# Antibody variants against a WYL domain-containing protein

The target is a WYL domain-containing protein from Erysipelotrichales: MQDIRKLDTSADALRNSFDPYAYSKTKMYMYSGEPVAVFLRCHKMILNDVIDQFGQEIILQETKDSDYFIARIYSTETGIMYYAMQYALYCEILEPSELRERVRNNLRKALSVYEKDKA

The starting antibody Fv, numbered sequentially along each chain: VH: QVQLVQSGGEVKKPGASVKVSCKASGYTLKGKSISWVRQAPGQGLEWMGWIFSLGSFAKYAQKVQGRVSMTIDTHTSTANMELRSLRSDDTAVYYCAKGLLAKPKYPDVDIDVVWGQGTTVTVSS VL: DVVMTQSPLSLPVTLGQPASISCRSSQSLLEGKDYNFLSWFQQRPGQSPRRLIYKASDRDSGVPDRFSGSGSGTDFTLKISRVEAEDVGVYYCMQDLQLPPTFGGGTKVEIK

A model of the two together, with the target as the first chain:
């Protein structure tokens, strides 16, 4: 409650406790590719989720709308795309613009699946 | 008028601690982030870390990791940075800043950068 | 850490003349097609720093249009088209593509 001070040392120790071999294999199959930096506009209700997913290199900043925040994350393109599609109601890619457009196009296709009636 | 007003300068001995406060005037720190940057005499700028008021999340530069703590009290709109186990090479002007880091170019993310006036910390034996 | 190298270290300028400051990073700051994680700051004598430019070339609110940023990847330039007396100070570039954010060593602009 209240005055929570997050010390990087203790948080890093908890987050770094894992089996490197099992972790490495999982990442190879799901998240291949070089990391990219991406700006997300996120609703505050997903704050803990976005930190848990991308917290190693996350930067959090405000927006004019107090219900939202900006997360600058540094992760693989595939992982970011999955996250943005999964949380599409609460999370919007702002930049890079080509990644924003890919999500926008995927959402358009997904909507068409639900709107098929007279093709 | 939006301002960050910092606590006054301090003289400390090696091994002591210092706490620099940074109070927001004209707006609240709720939902805001604060970076801390220091500048040794005659030197350039060195980032120390930042803190985000939602979720009590902070990141610290490796050089000061383990010696620094940052907090935001949203009730008083005050950010604090504490640096422990002071050394002579910690002598610097310490700044707090809002909106320091990179932002996307997007209409509702047009957030002004605001710096505090700086706090001189002198560490001498 | 990403190393930011500025040149020149000192830049004496005649009032009304242009000034140009170079910044080079040890690795590319470009993400995607056009987002460079490069900012420019001005620190007037005895004052706190002030951001002039973000995203390599975008001026912050209230920054005069005589300041312009250019460059991409590893090489960046800040230009002042017509130097005024109030432009005296030290100018810093900063990257924040990778943590920790790092600053260049600064370029001192003086009126000669």
């Amino acid at each position: 409650m209240q005055d929570i001070r997050k010390l990087d040392t203790s948080a890093d120790a908890l987050r770094n406790s894992f089996d490197p071999y099992a972790y490495s294999k999982t990442k190879m199959y799901m998240y291949s590719g070089e990391p990219v930096a991406v700006f997300l506009r996120c609703h505050k209700m997903i704050l803990n989720d976005v930190i848990d997913q991308f917290g190693q290199e996350i930067i959090l900043q405000e927006t004019k709308d107090s219900d939202y925040f900006i997360a600058r994350i540094y992760s693989t393109e595939t992982g970011i795309m999955y996250y943005a599609m999964q949380y599409a109601l609460y999370c919007e890619i702002l930049e890079p613009s080509e990644l924003r457009e890919r999500v926008r196009n995927n959402l358009r296709k997904a909507l068409s699946v639900y709107e098929k009636d007279k093709a | 008028q939006v301002q960050l007003v910092q606590s006054g300068g301090e003289v400390k001995k090696p091994g002591a601690s210092v706490k620099v406060s940074c109070k927001a005037s004209g707006y609240t720190l709720k939902g805001k982030s604060i970076s801390w940057v220091r500048q040794a005499p005659g030197q350039g700028l060195e980032w120390m870390g930042w803190i985000f008021s939602l979720g009590s999340f902070a990141k610290y530069a490796q050089k000061v990791q383990g010696r620094v703590s940052m907090t935001i009290d949203t009730h008083t709109s005050t950010a604090n940075m504490e640096l422990r186990s002071l050394r002579s090479d910690d002598t610097a002007v310490y700044y707090c800043a809002k909106g320091l880091l990179a932002k996307p170019k997007y209409p509702d993310v047009d957030i002004d950068v605001v710096w505090g006036q700086g706090t001189t910390v002198t560490v001498s034996s | 850490d990403v190393v930011m190298t500025q040149s020149p270290l000192s830049l004496p300028v005649t009032l009304g003349q242009p000034a140009s400051i170079s910044c080079r990073s040890s690795q590319s700051l470009l993400e995607g097609k056009d987002y460079n994680f490069l900012s420019w700051f001005q620190q007037r004598p005895g004052q706190s720093p002030r951001r002039l430019i973000y995203k390599a070339s975008d001026r912050d609110s209230g920054v005069p249009d005589r300041f312009s940023g250019s460059g991409s990847g590893t090489d960046f330039t800040l230009k002042i088209s017509r130097v005024e007396a109030e432009d005296v100070g030290v100018y810093y570039c900063m990257q924040d593509l990778q943590l920790p954010p790092t600053f260049g060593g600064g370029t001192k602009v003086e009126i000669k």

All structures and changes in binding described here were predicted by computation, not measured.

## Variant 1

Two heavy-chain swaps came first, p.Lys32Arg in CDR-H1 and p.Ala102Phe in CDR-H3. Lys32 had rested against target Glu62, and the backbone of Ala102 had hydrogen-bonded to target Gln61. Predicted affinity was lower than for the starting design, which remained the reference.

Arg32 added a hydrogen bond to the target's Thr63 backbone, and Phe102 reached target Phe39. However, heavy-chain Pro104 left target Ile70, and heavy-chain Lys105 lost its backbone bond to target Glu95. The added bulk may have displaced CDR-H3, though neither swap was tested alone.

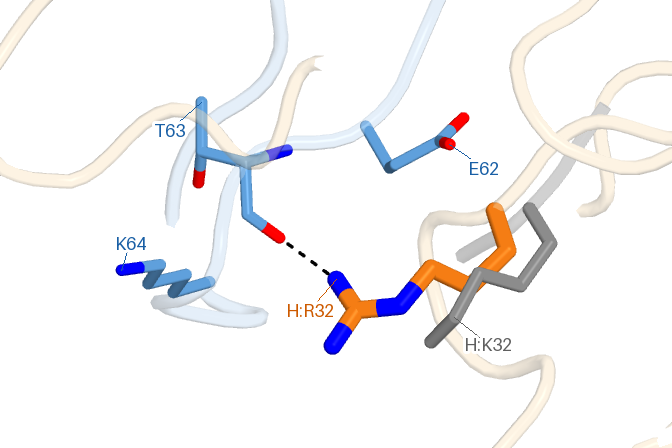
Heavy-chain p.Lys32Arg beside target Glu62, Thr63 and Lys64, with the old side chain gray, the new one orange and target residues blue. Only one of the repeated predictions is pictured each time, with dashes for its possible hydrogen bonds; a bond that most other predictions lack is treated as absent in the text.

## Variant 2

Heavy-chain p.Ser33Ala was paired with p.Gly99Leu. Ser33 had made a backbone hydrogen bond to target Glu62, while Gly99 only grazed target Gln61. The modelled interface deteriorated, and the pair was dropped.

Ala33 no longer made that bond, and Leu99 found no lasting partner. Either the lost anchor or the loss of a flexible glycine at the base of CDR-H3 could have been responsible.

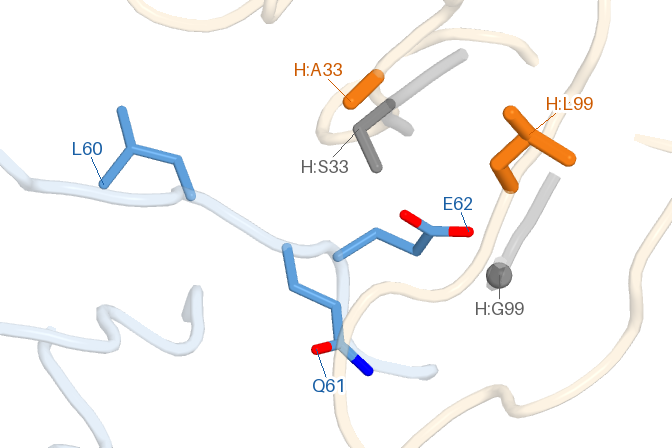
Heavy-chain p.Ser33Ala and p.Gly99Leu with target Leu60, Gln61 and Glu62.

## Variant 3

This variant combined heavy-chain p.Gly55Ala and p.Pro104Val. Gly55, in CDR-H2, had brushed Leu47 on a target helix, and Pro104 had lain against target Phe39, Ile70, Leu94 and Glu95. Predicted affinity was essentially unchanged, so the reference stood.

Ala55 settled against Leu47, while Val104 kept all the proline's partners except Ile70. Valine probably suited this largely hydrophobic patch, although a gain and a loss could have cancelled.

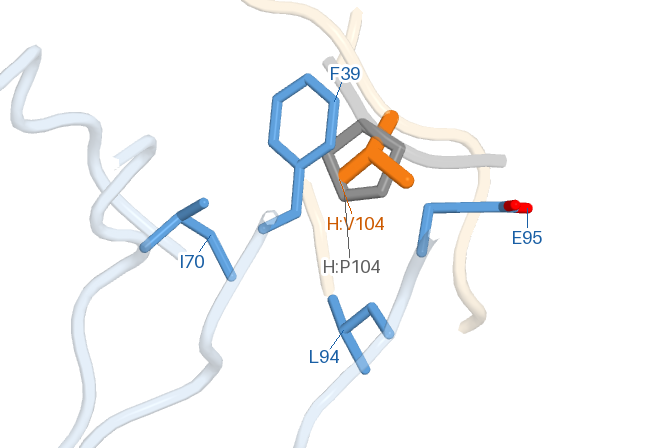
Heavy-chain p.Pro104Val with target Phe39, Ile70, Leu94 and Glu95.

## Variant 4

Heavy-chain p.Trp50Tyr came with light-chain p.Leu97Glu. Trp50 had covered Ile59 and Leu60 on a target strand, and Leu97, in CDR-L3, had bonded through its backbone to target Arg72. The modelled interface held about level, and neither swap was kept.

Tyr50 stayed on Ile59 and hydrogen-bonded to the Leu60 backbone. Glu97 made little contact, but neighbouring light-chain Asp96 gained a salt bridge to Arg72. These exchanges apparently balanced.

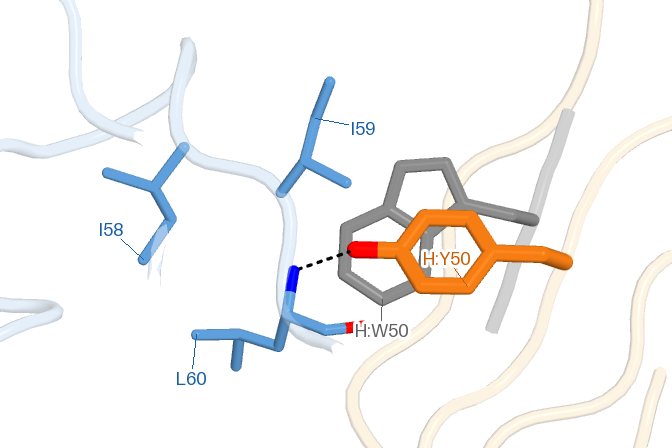
Heavy-chain p.Trp50Tyr with target Ile58, Ile59 and Leu60.

## Variant 5

Heavy-chain p.Ala58Lys changed a residue with no persistent target contact, and light-chain p.Tyr35Arg replaced a CDR-L1 ring lying against target Phe39 and Glu95. Predicted affinity hardly moved, leaving the reference in place.

Lys58 also stayed clear of the target. Arg35 gave up Phe39 but formed a salt bridge with Glu95, touched target Pro96 and bonded to the target's Ala37 backbone. The polar contacts may merely have repaid the lost aromatic packing.

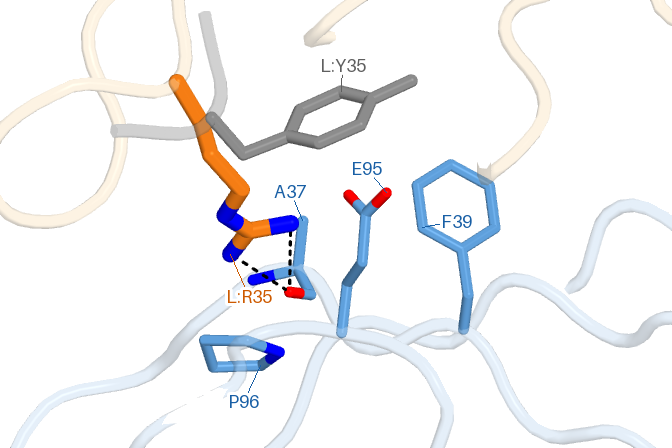
Light-chain p.Tyr35Arg with target Ala37, Phe39, Glu95 and Pro96.

## Variant 6

Heavy-chain p.Lys103Glu reversed the charge of a CDR-H3 residue that only skimmed target Phe39 and Gln61. Predicted affinity decreased, and the lysine was retained.

Glu103 packed against Gln61, while light-chain Lys55 lost its salt bridge to target Glu95. Lys103 had paired with target Glu62 in variants 1 and 5, so a plausible cause was repulsion between that glutamate and the new one.

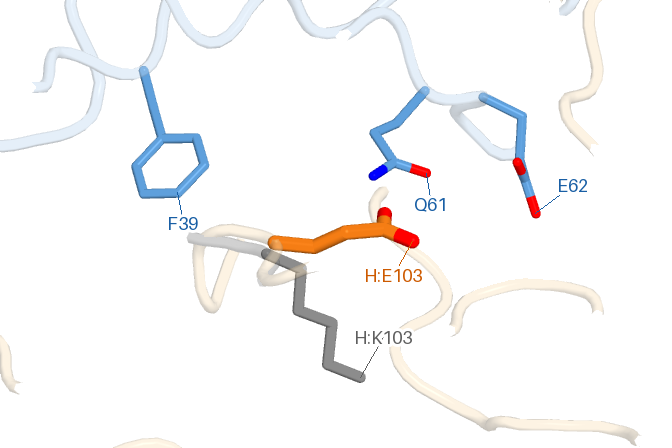
Heavy-chain p.Lys103Glu with target Phe39, Gln61 and Glu62.

## Variant 7

Light-chain p.Phe37Tyr added a hydroxyl to a CDR-L1 ring that contacted target Ala37, Phe39 and Arg72. The modelled interface was much as before, and the reference did not change.

Tyr37 touched the same residues and made no new hydrogen bond, suggesting that the ring did the work.

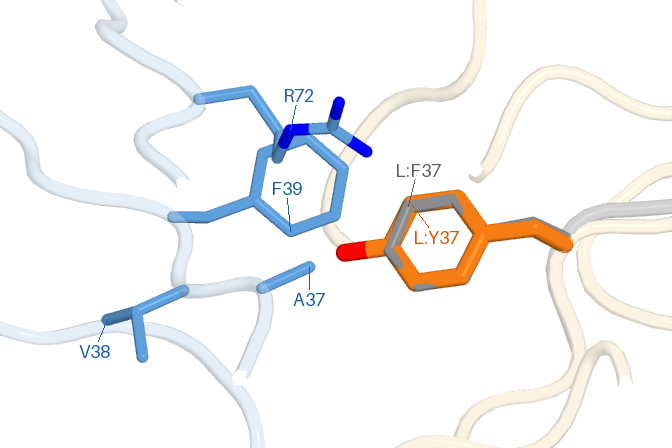
Light-chain p.Phe37Tyr with target Ala37, Val38, Phe39 and Arg72.

## Variant 8

Heavy-chain p.Gly55Thr and p.Ser56Arg altered adjacent CDR-H2 positions. Gly55 had been just within reach of target Leu47, and Ser56 had no stable partner. With predicted affinity about the same, both swaps were set aside.

Thr55 met Leu47 and Ile51 on the target helix, while Arg56 engaged nothing consistently. The extra packing was perhaps too peripheral to matter.

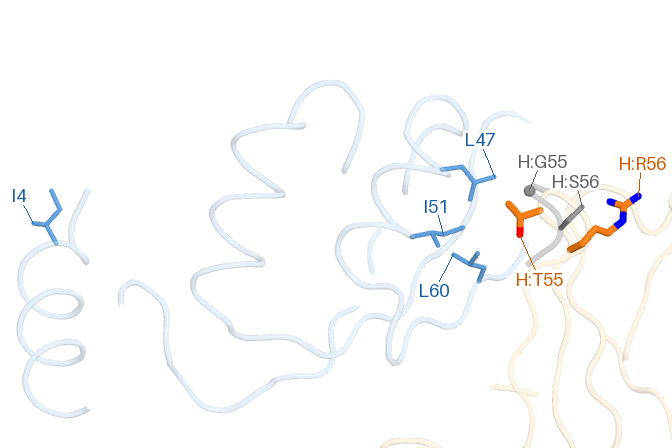
Heavy-chain p.Gly55Thr and p.Ser56Arg with target Ile4, Leu47, Ile51 and Leu60.

## Variant 9

Two CDR-H3 swaps followed, heavy-chain p.Lys105Asp and p.Asp110Glu. Lys105 had used its backbone to bond to target Glu95, and Asp110 had scarcely reached target Lys64. The modelled interface improved, and this variant became the reference.

Asp105 preserved the backbone bond, which needs no particular side chain. The longer Glu110 lay against the oppositely charged Lys64, a possible source of the gain, although the swaps were never separated. Light-chain Lys55 again lost its salt bridge to Glu95, so that loss alone probably did not explain variant 6.

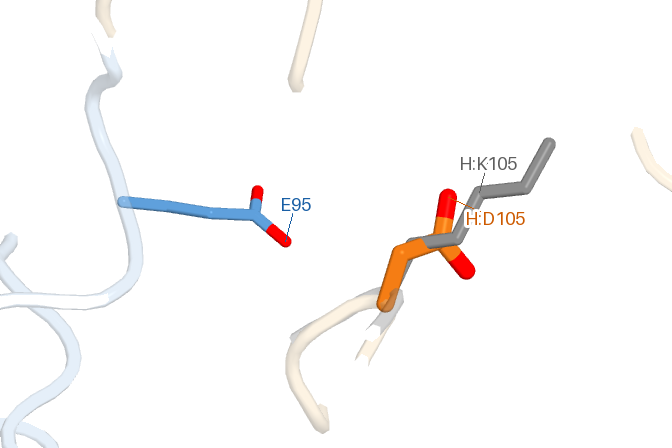
Heavy-chain p.Lys105Asp with target Glu95.

## Variant 10

Light-chain p.Gln98Arg replaced a CDR-L3 glutamine that had packed against and hydrogen-bonded to target Tyr74. Predicted affinity increased, and the swap joined the previous two in the reference.

Arg98 gave up the hydrogen bond but stayed against Tyr74 and formed a salt bridge with Glu57 in a target loop. As the only swap, it accounted for the gain, most likely because arginine could both lie along the ring and reach the acid.

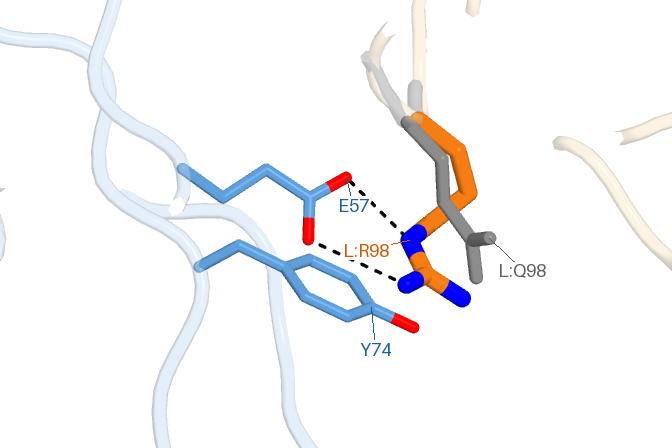
Light-chain p.Gln98Arg with target Glu57 and Tyr74.

## Variant 11

Heavy-chain p.Phe52His was combined with p.Asp108Tyr. In the reference, Phe52 of CDR-H2 sat among target Leu47, Leu60, Gln61 and Phe69. Asp108 of CDR-H3 formed a salt bridge with target Arg41 and hydrogen bonds along the target's Thr63–Asp65 loop. Predicted affinity was far lower, and both swaps were discarded.

The smaller, more polar His52 kept only Leu60, and Tyr108 had no lasting contact. Tyrosine presumably could not replace a compact carboxylate in that polar network. With both anchors disrupted together, their shares of the loss remained unknown.

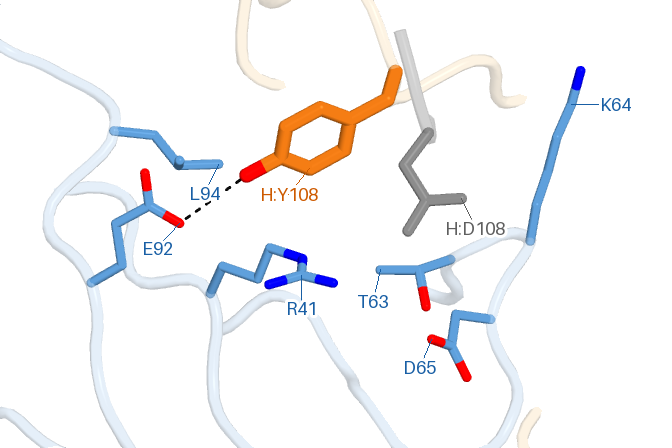
Heavy-chain p.Asp108Tyr with target Arg41, Thr63, Lys64, Asp65, Glu92 and Leu94.

## Variant 12

Heavy-chain p.Tyr106Val removed a CDR-H3 ring that leaned on target Arg41 and Leu94. No clear change in predicted affinity followed, and the tyrosine stayed.

Val106 kept only Leu94. Nearby, heavy-chain Pro107 gained a backbone bond to target Lys64, while heavy-chain Asp108 lost some packing. A modest hydrophobic side chain seemed sufficient here.

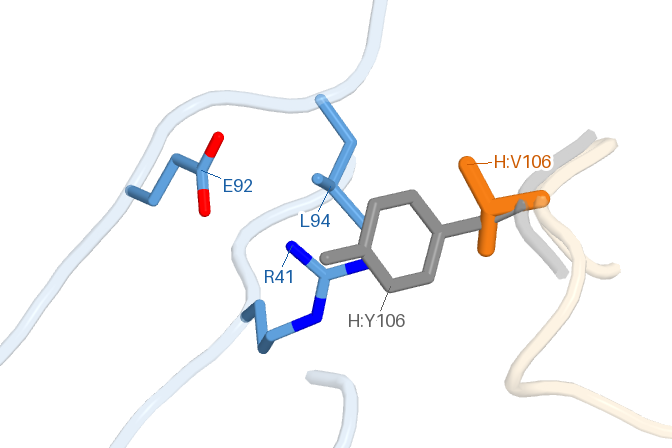
Heavy-chain p.Tyr106Val with target Arg41, Glu92 and Leu94.

## Variant 13

Heavy-chain p.Gly55Lys returned to the glycine at the edge of target Leu47. The modelled interface neither improved nor deteriorated appreciably, so the reference was retained.

Lys55 packed against Leu47, as alanine and threonine had. The position appeared tolerant, with little to gain from that contact.

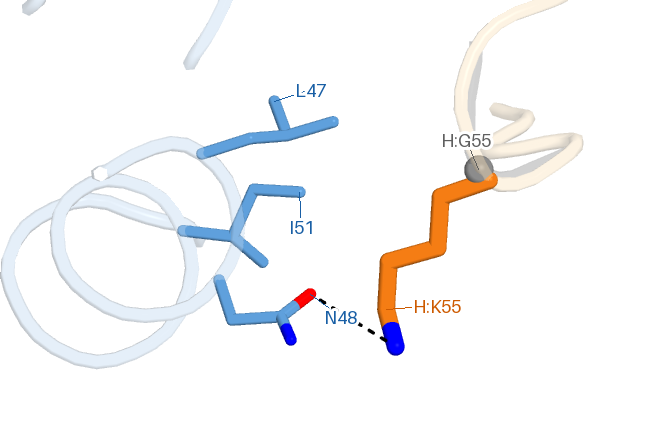
Heavy-chain p.Gly55Lys with target Leu47, Asn48 and Ile51.

## Variant 14

Heavy-chain p.Lys30Tyr changed a CDR-H1 residue that had no regular contact with the target. Predicted affinity stayed level, and the swap was not carried forward.

Tyr30 hydrogen-bonded to target Lys44 and touched target Ser66. Both lay in loops, where exposure to water may have made these contacts worth little.

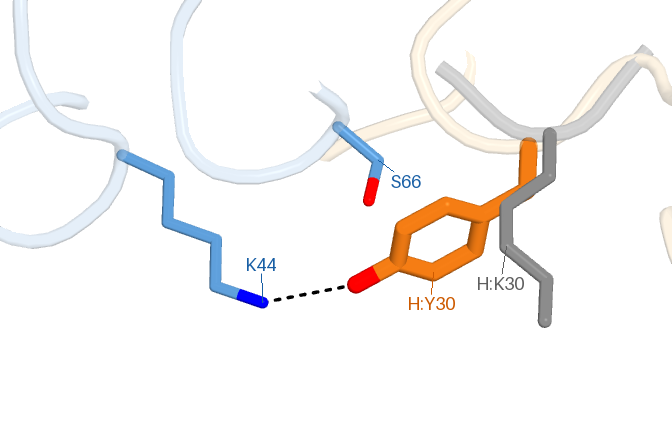
Heavy-chain p.Lys30Tyr with target Lys44 and Ser66, the old binder laid onto the new pose.

## Variant 15

Heavy-chain p.Gly31Asn accompanied p.Phe57Lys. Gly31, in CDR-H1, had made only glancing contact with target Glu62, while Phe57, in CDR-H2, had packed against target Ile51, Ile58 and Leu60. Predicted affinity was higher, and the pair entered the reference.

Asn31 hydrogen-bonded to the target's Ser66 backbone. Lys57 lay along target Leu47, Ile51 and Leu60 and bonded to target Asn48, while heavy-chain Trp50 picked up Ile58. Lysine's hydrocarbon stem probably preserved packing while its tip added a polar contact, but neither swap could be credited alone.

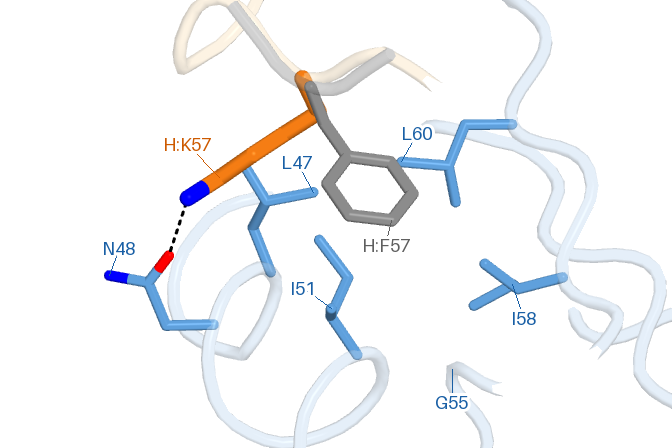
Heavy-chain p.Phe57Lys with target Leu47, Asn48, Ile51, Gly55, Ile58 and Leu60.

## The final design

Variant 15 was the best overall, carrying heavy-chain p.Gly31Asn, p.Phe57Lys, p.Lys105Asp and p.Asp110Glu with light-chain p.Gln98Arg. Its interface was modelled with confidence, and its predicted affinity was far higher than at the start.

The final sequence: VH: QVQLVQSGGEVKKPGASVKVSCKASGYTLKNKSISWVRQAPGQGLEWMGWIFSLGSKAKYAQKVQGRVSMTIDTHTSTANMELRSLRSDDTAVYYCAKGLLAKPDYPDVEIDVVWGQGTTVTVSS VL: DVVMTQSPLSLPVTLGQPASISCRSSQSLLEGKDYNFLSWFQQRPGQSPRRLIYKASDRDSGVPDRFSGSGSGTDFTLKISRVEAEDVGVYYCMQDLRLPPTFGGGTKVEIK

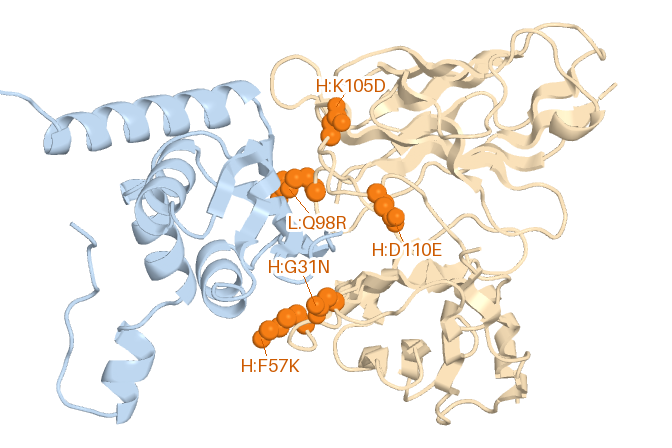
The whole final complex, with the target pale blue, the binder pale orange and side chains that differ from the start as orange spheres.

## What this target wants from a binder

The predictions favored aromatic residues at heavy-chain positions 50 and 52 over the target's Ile59–Gln61 strand, and a compact acid at heavy-chain 108 facing target Arg41 and the Thr63–Asp65 loop. Heavy-chain Ser33 and Ala102 supplied hydrogen bonds to target Glu62 and Gln61. Hydrophobic residues at heavy-chain 104 and 106 and a ring at light-chain 37 covered the surface around target Phe39 and Leu94.

The clearest single predicted gain came from light-chain Arg98, spanning target Glu57 and Tyr74. Heavy-chain Asp105 with Glu110, and Asn31 with Lys57, were favored as pairs.

The models argued against an acid at heavy-chain 103 and against three heavy-chain combinations: Arg32 with Phe102, Ala33 with Leu99 and, above all, His52 with Tyr108. Extra contacts from heavy-chain 30 or 55 brought no predicted benefit.